Designing a nanobody against a DUF167 domain-containing protein

The target, a DUF167 domain-containing protein from bacterial candidate phyla: MNISVLVKANAKRDEVKLENEVYHVFTKSPSKDGKANISVIYLLSQFLNIPQGSIKIKLGFKSRKKVVEISE

The starting nanobody, numbered sequentially rather than by an antibody scheme: EVQLQASGGGFVQPGGSLRLSCAASGYLSRFGIMGWFRQAPGKEREFVSAIKRRDGSTTYYADSVKGRFTISRDNSKNTVYLQMNSLRAEDTATYYCAPAVKDGGRILPVTSNYWGQGTQVTVSS

The predicted pose of the binder on its target:
């Protein structure tokens, strides 16, 4: 399944909120060198209560707007 | 293929009981919360009940069903159940199961796009 994600890097705290079918992911991590992407996968895994291995960024690797796939 | 299968609906008189089942397979069985939602014709989908799969004890209910409905699970079968007692005409709807998340005081489906077929519950004289 695919979910829409909007990332805020360099946030004051790590947090996930679901608003209007978009997952707003706030991460303390900077957007540099894929650090925010690693944090996004971790935070989503905690919010959804699923393994990190089930979560992959499908689109928007360098964008704050992402499509994230949840699968096997 | 990955599936959500809701079953156990039917036609029942007011005051009657039904038991719904929801089987999840594949990666859908890995979500930590499974929820029941319902939609009557011309109305928006609404939350009914949810259960955390892994801790086994945490359940959630909409106020309109509290005390009448009981959610439970059998993790060995990757199945969630909804026991519906004291059914009323306003409980008439298509019932759907879906993986869910808790966002503050709300229980929401993970996505609106993966609802499955649902099961019809009709409560009428």
């Amino acid at each position: 399944m695919n979910i829409s994600v909007l990332v805020k890097a360099n946030a004051k705290r790590d947090e996930v909120k679901l608003e209007n079918e978009v997952y707003h992911v706030f991460t303390k991590s900077p957007s540099k060198d894929g650090k925010a992407n690693i944090s996004v996968i971790y935070l989503l895994s905690q919010f959804l209560n699923i393994p990190q291995g089930s979560i992959k960024i499908k689109l928007g690797f360098k964008s704050r707007k992402k499509v994230v796939e949840i699968s096997e | 293929e990955v599936q959500l299968q809701a079953s156990g609906g039917g036609f029942v008189q007011p005051g009657g009981s039904l038991r719904l089942s929801c089987a999840a397979s594949g990666y859908l069985s890995r979500f930590g919360i499974m929820g029941w939602f319902r939609q009557a014709p011309g109305k928006e989908r609404e939350f009914v009940s949810a259960i955390k799969r892994r801790d086994g004890s945490t359940t959630y209910y909409a106020d309109s069903v509290k005390g009448r409905f009981t959610i439970s699970r059998d993790n060995s079968k990757n199945t969630v159940y909804l026991q519906m007692n004291s059914l009323r005409a306003e409980d008439t709807a298509t019932y759907y199961c879906a993986p869910a998340v808790k966002d503050g005081g709300r229980i929401l489906p993970v996505t609106s796009n993966y609802w499955g077929q649902g099961t019809q519950v009709t409560v009428s004289s």

Every structure and every change in binding described here comes from computation, not from measurement.

1. Q: The binder's Val110, in CDR3, rests against the target's Leu48, and its backbone forms a hydrogen bond with target Tyr23. What does V110L do? A: It is predicted to diminish binding sharply, so the starting sequence remains the working design. The candidate cannot be placed on the target with confidence, which leaves its contacts unknown. Leucine is also hydrophobic but reaches farther and branches differently, so this site may have a strict preference for shape.

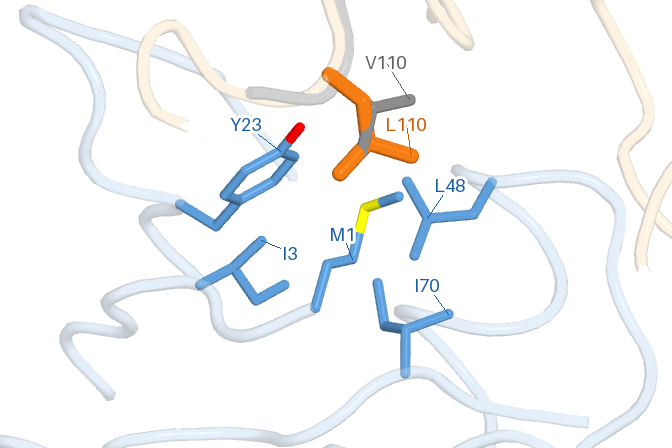
V110L, with the old side chain in gray, the new one in orange, and target residues Met1, Ile3, Tyr23, Leu48 and Ile70 in blue. Here and below, any dashes link polar atoms that lie close in one sampled model; the text counts only contacts that most of the models share.

2. Q: Arg106 in CDR3 forms a salt bridge with the target's Glu19 and a hydrogen bond to the backbone of its Leu18. How does R106K compare? A: Predicted binding is about the same, and the replacement is not kept. Lysine retains the positive charge but makes no lasting contact with the target. That suggests the arginine's interactions contribute little, as is common for polar contacts that compete with water.

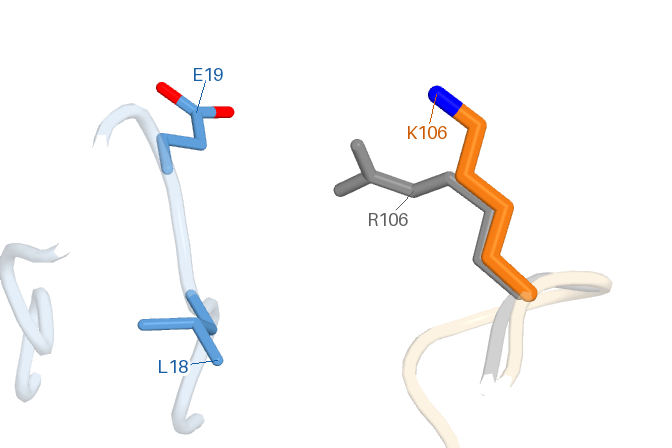
R106K beside the target's Leu18 and Glu19.

3. Q: Pro109 in CDR3 only brushes the target's Leu18 and Tyr23. What happens with P109E? A: This replacement is predicted to diminish binding greatly, and proline stays. No reliable bound structure emerges. Because proline restricts the backbone, it may matter more for shaping the loop than for touching the target, although the added negative charge could also be responsible.

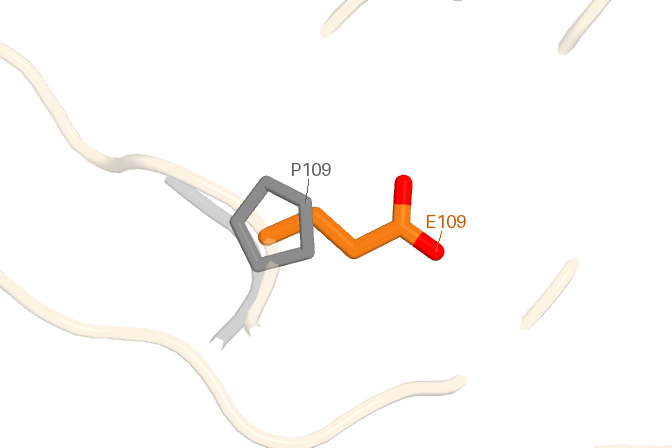
P109E, with the candidate laid onto the earlier design's pose and no target residue near enough to draw.

4. Q: Gly56 sits in CDR2 and has no consistent contact with the target. What comes of G56I? A: It is predicted to boost binding and joins the working design. Isoleucine makes no consistent contact either, so the interface does not explain the gain. One possibility is that replacing a flexible glycine steadies the loop.

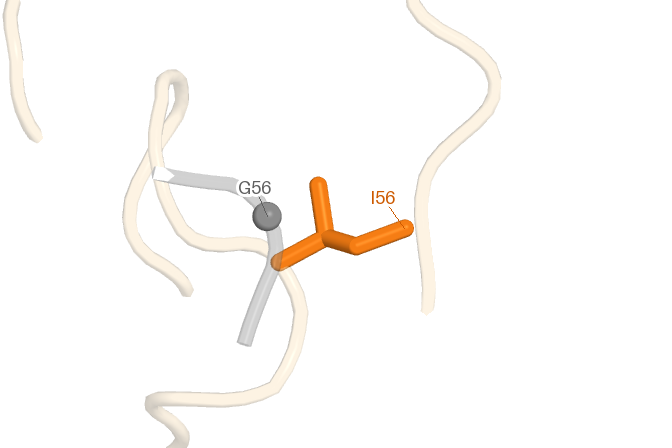
G56I, with no target residue close enough to appear.

5. Q: Ser112 in CDR3 forms a hydrogen bond with the target's Glu21. How does S112Y fare? A: The candidate is predicted to diminish binding substantially and is set aside. Its position on the target is uncertain. Tyrosine still offers a hydroxyl group, but carries it at the far end of a rigid ring that may not fit where serine does.

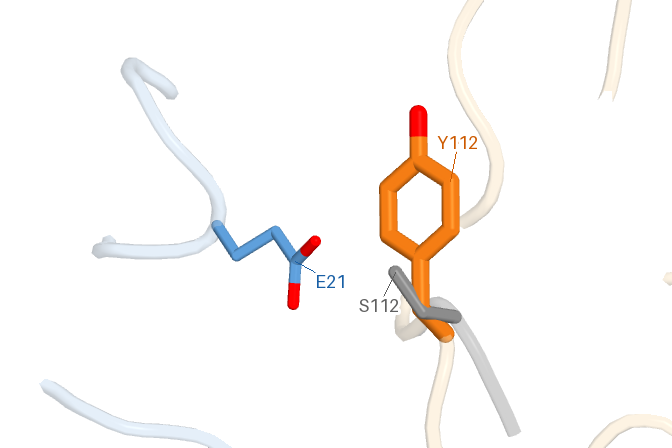
S112Y next to the target's Glu21.

6. Q: Gly26 in CDR1 grazes the target's Glu72, while Leu108 in CDR3 lies against target Leu18. What is the effect of G26S+L108F? A: Together they are predicted to diminish binding, and neither is retained. Phe108 still meets Leu18, but Ser26 has no stable contact. The binder's Tyr27 switches its hydrogen bond from the backbone of target Met1 to that of Ile70. Binder Phe31 loses its contact with Ile70, and binder Arg106 loses its bond to Leu18. The shifts in CDR1 may matter, but neither replacement can be blamed individually.

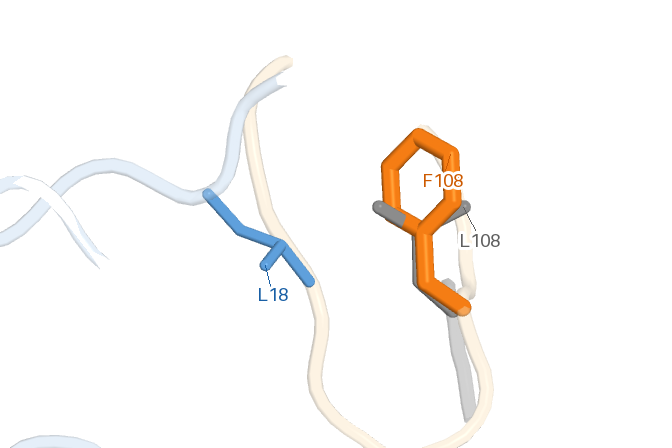
L108F beside the target's Leu18.

7. Q: The binder's Ser112 is still hydrogen-bonded to the target's Glu21. What does S112K bring? A: Binding is predicted to hold roughly level, so serine remains. Lysine lies against Glu21 and forms a salt bridge with it, apparently an even trade for the hydrogen bond. Set beside the tyrosine result, this suggests that the position accepts a long, flexible side chain more readily than a bulky ring.

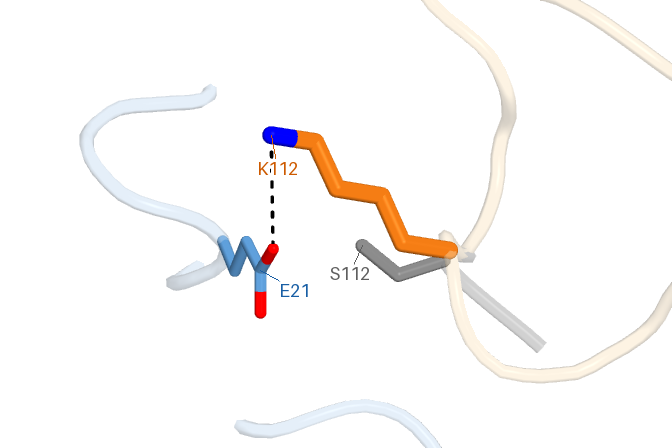
S112K with the target's Glu21.

8. Q: Tyr27 in CDR1 nestles against the target's Met1, Ile70, Ser71 and Glu72. Its hydroxyl bonds to the backbone of Met1, and its own backbone bonds to Glu72. What follows from Y27F? A: Removing the hydroxyl is predicted to diminish binding, and tyrosine is kept. Phenylalanine touches the same residues, but the hydrogen bonds are gone. They probably add something that the ring alone cannot supply, perhaps by holding it in position.

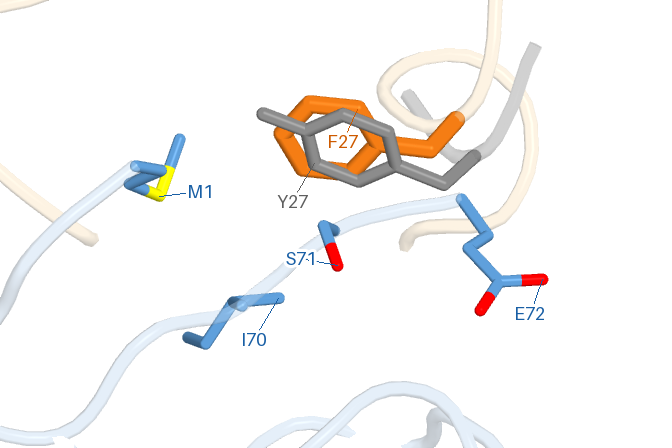
Y27F among the target's Met1, Ile70, Ser71 and Glu72.

9. Q: Leu108 in CDR3 leans on the target's Leu18. What does L108Y do on its own? A: It is predicted to boost binding and is carried forward alongside G56I. Tyrosine keeps the contact with Leu18, while the binder's Arg106 loses its hydrogen bond to that residue's backbone. The ring may cover the hydrophobic leucine better, though the contacts show no new partner. Phenylalanine was tried here only together with G26S, so the role of the hydroxyl is unresolved.

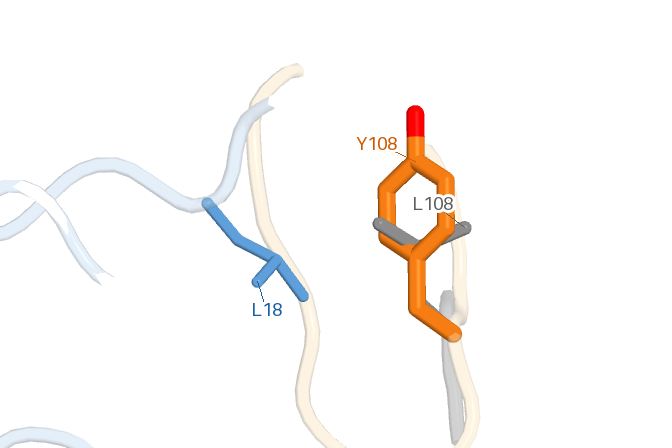
L108Y against the target's Leu18.

10. Q: The binder's Tyr27 contacts both ends of the target chain. Binder Val110 now touches target Met1 as well as Leu48, and keeps its backbone bond to Tyr23. How does Y27F+V110F turn out? A: The pair is predicted to diminish binding severely and is dropped. There is no trustworthy model of the complex. Y27F alone carried a smaller penalty in the previous working design, so crowding at position 110 is a plausible extra cost, in line with V110L.

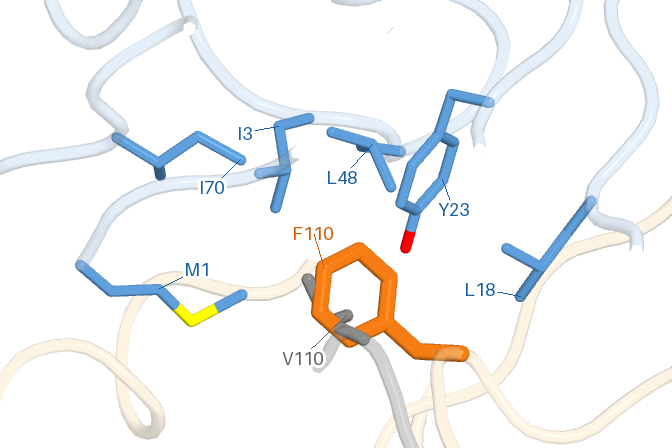
V110F amid the target's Met1, Ile3, Leu18, Tyr23, Leu48 and Ile70.

11. Q: The binder's Tyr27 combines ring packing with hydrogen bonds to target Met1 and Glu72, whereas Arg54 in CDR2 just skims target Asn49. What about Y27W+R54K? A: This candidate is predicted to diminish binding by a wide margin, leaving the working design unchanged. Tryptophan has the same packing partners as tyrosine but lacks its hydrogen bonds. Lys54 makes no persistent contact, and binder Phe31 loses touch with target Ile70. The larger ring may disturb CDR1, although the two replacements are not tested separately.

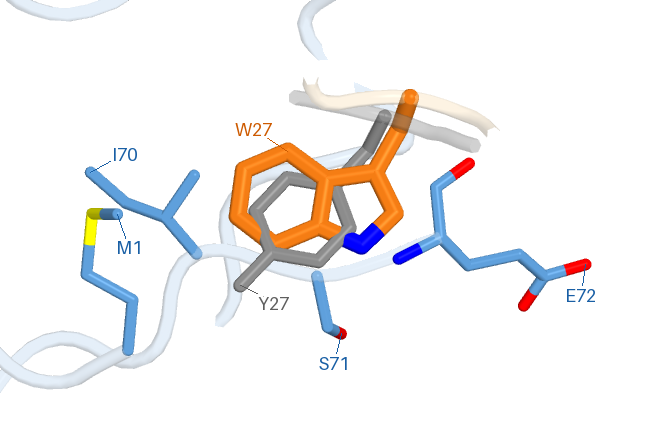
Y27W with the target's Met1, Ile70, Ser71 and Glu72.

12. Q: Pro99, at the start of CDR3, makes only glancing contact with the target's Met1. What does P99M change? A: It is predicted to diminish binding steeply and is not adopted. The candidate has no dependable placement on the target. As at position 109, proline may help set the shape of the loop, or the longer side chain may simply lack room.

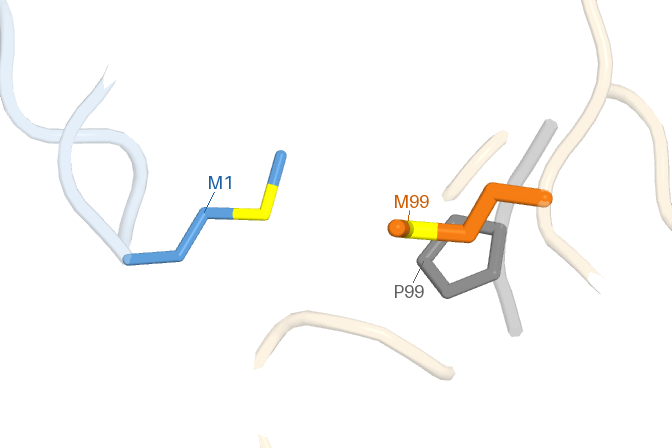
P99M near the target's Met1.

13. Q: The binder's Gly26 lightly touches target Glu72, and its Val110 sits against target Met1 and Leu48 while bonding to Tyr23 through its backbone. What results from G26N+V110E? A: The combination is predicted to diminish binding heavily, and both replacements are discarded. The modelled complex is too uncertain to read contacts from. Burying a charge among hydrophobic residues is a likely cost, but losing the glycine could contribute too.

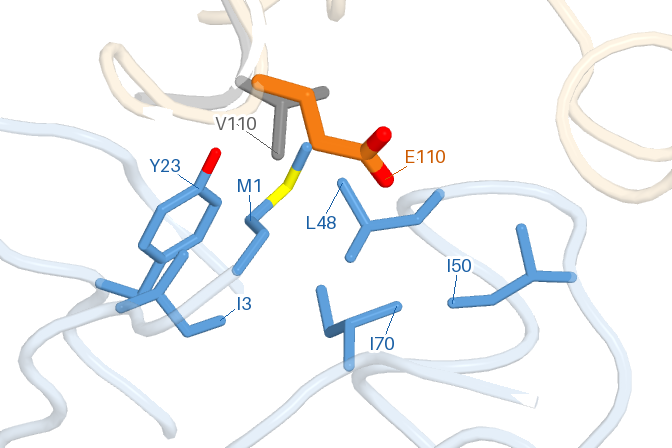
V110E, with the candidate laid onto the earlier design's pose, among target residues including Met1, Tyr23 and Leu48.

14. Q: Arg54 in CDR2 hardly reaches the target's Asn49, and Thr111 in CDR3 rests on target Met1. How does R54D+T111N perform? A: The pair is predicted to boost binding, and both enter the working design. Asp54 forms a hydrogen bond with Asn49, and the binder's neighbouring Arg53 now bonds to that residue's side chain and backbone. Asn111 keeps the Met1 contact and adds a hydrogen bond to the backbone of target Asn2. Better polar pairing at either site, or at both, could explain the gain.

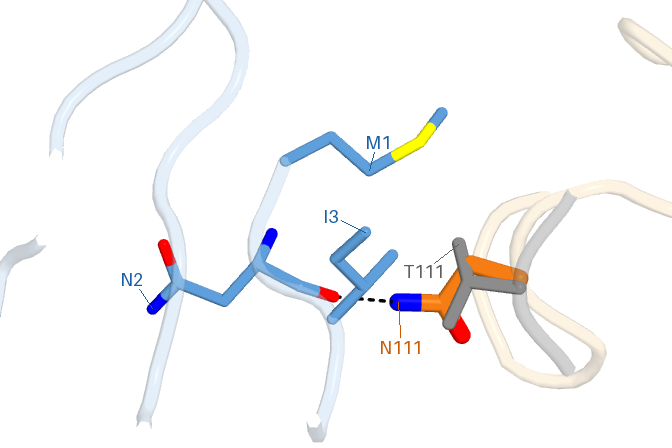
T111N alongside the target's Met1, Asn2 and Ile3.

15. Q: Thr58 in CDR2 has no regular partner on the target. Does T58I make a difference? A: Predicted binding is essentially unchanged, and threonine stays. Isoleucine does not engage the target either. Both side chains branch close to the backbone, so this is probably a mild swap at a position with little part in the interface.

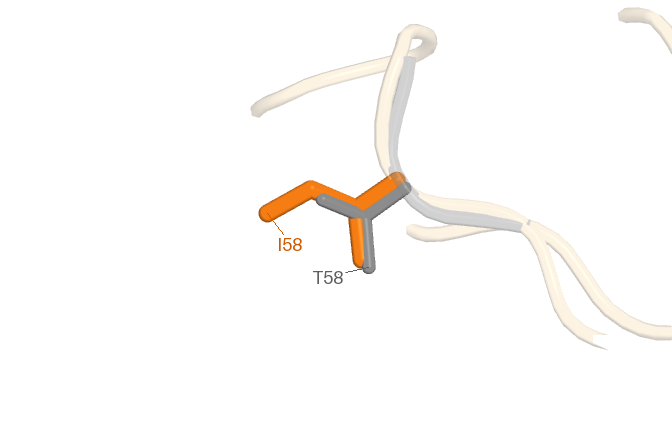
T58I, with no target residue within drawing range.

16. Q: Leu28 in CDR1 has only marginal contact with the target's Met1. Where does L28D lead? A: It is predicted to diminish binding strongly and is left behind. Asp28 just grazes target Glu72, another acidic residue. The binder gains contacts from Phe31 to target Pro51, from Gly32 to the backbone of target Asn49, and from Pro99 to Met1. However, binder Tyr27 loses its hydrogen bond to Met1 and its packing against Ser71 and Glu72. Leucine may support the loop arrangement that seats Tyr27, and the new contacts apparently do not compensate.

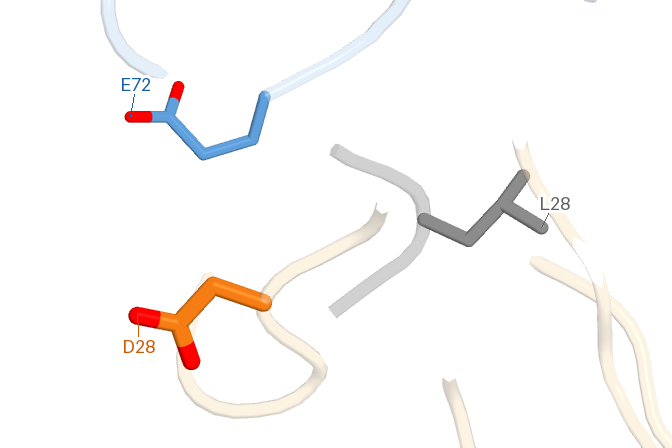
L28D near the target's Glu72, with the old binder laid onto the new pose.

17. Q: Asp103 in CDR3 bonds to the backbone of the target's Leu18 and lies against Leu18 and Phe47. Binder Tyr108 also covers Leu18. What does D103T+Y108L do? A: It is predicted to leave binding much as it was, so the working design stands. Thr103 preserves the hydrogen bond and the Phe47 contact, and Leu108 still meets Leu18. Since L108Y helped earlier, threonine may offset its reversal, or tyrosine may matter less in this background.

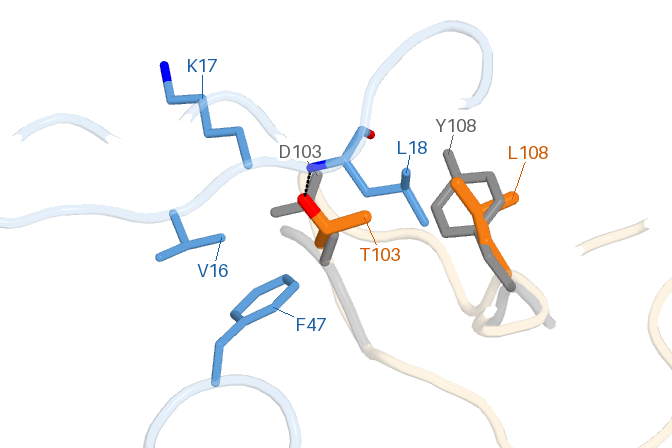
D103T+Y108L with the target's Val16, Lys17, Leu18 and Phe47.

The best design overall is candidate 14, which carries R54D+G56I+L108Y+T111N and is predicted to bind far better than the starting nanobody, with a confidently modelled interface.

Its sequence: EVQLQASGGGFVQPGGSLRLSCAASGYLSRFGIMGWFRQAPGKEREFVSAIKRDDISTTYYADSVKGRFTISRDNSKNTVYLQMNSLRAEDTATYYCAPAVKDGGRIYPVNSNYWGQGTQVTVSS

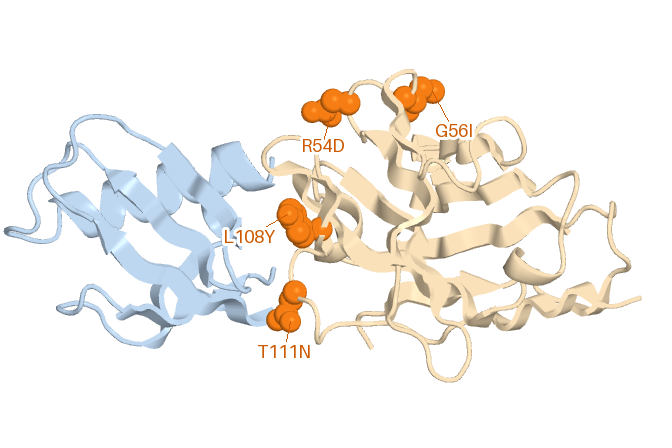
The whole final complex, with the target in pale blue, the binder in pale orange and the side chains that differ from the start as orange spheres.

What does this target want from a binder? The predictions favor hydrophobic coverage of its Met1, Phe47, Leu48, Ile50 and Ile70, supplied by the binder's Tyr27, Phe31, Val101, Val110 and Tyr114. Position 27 does best with tyrosine, which offers both a ring and a hydrogen bond, and position 110 with compact valine. Phe31, Val101 and Tyr114 are never varied, so their roles rest on modelled contacts alone.

Around that core, the predictions favor tyrosine at binder position 108 against target Leu18, though leucine does about as well when paired with Thr103. They also favor short polar side chains at 54 and 111, tested as a pair, which bond to target Asn49 and the backbone of Asn2. Either serine or lysine at 112 can partner target Glu21, and isoleucine at 56 helps without any lasting contact.

The changes to avoid are larger or charged residues at binder position 110, other rings at 27, a bulky aromatic at 112 and aspartate at 28. Pro99 and Pro109 are best left in place, and perhaps Gly26 too, although it is only ever changed alongside another residue. In these predictions, a residue that scarcely touches the target can still be costly to replace.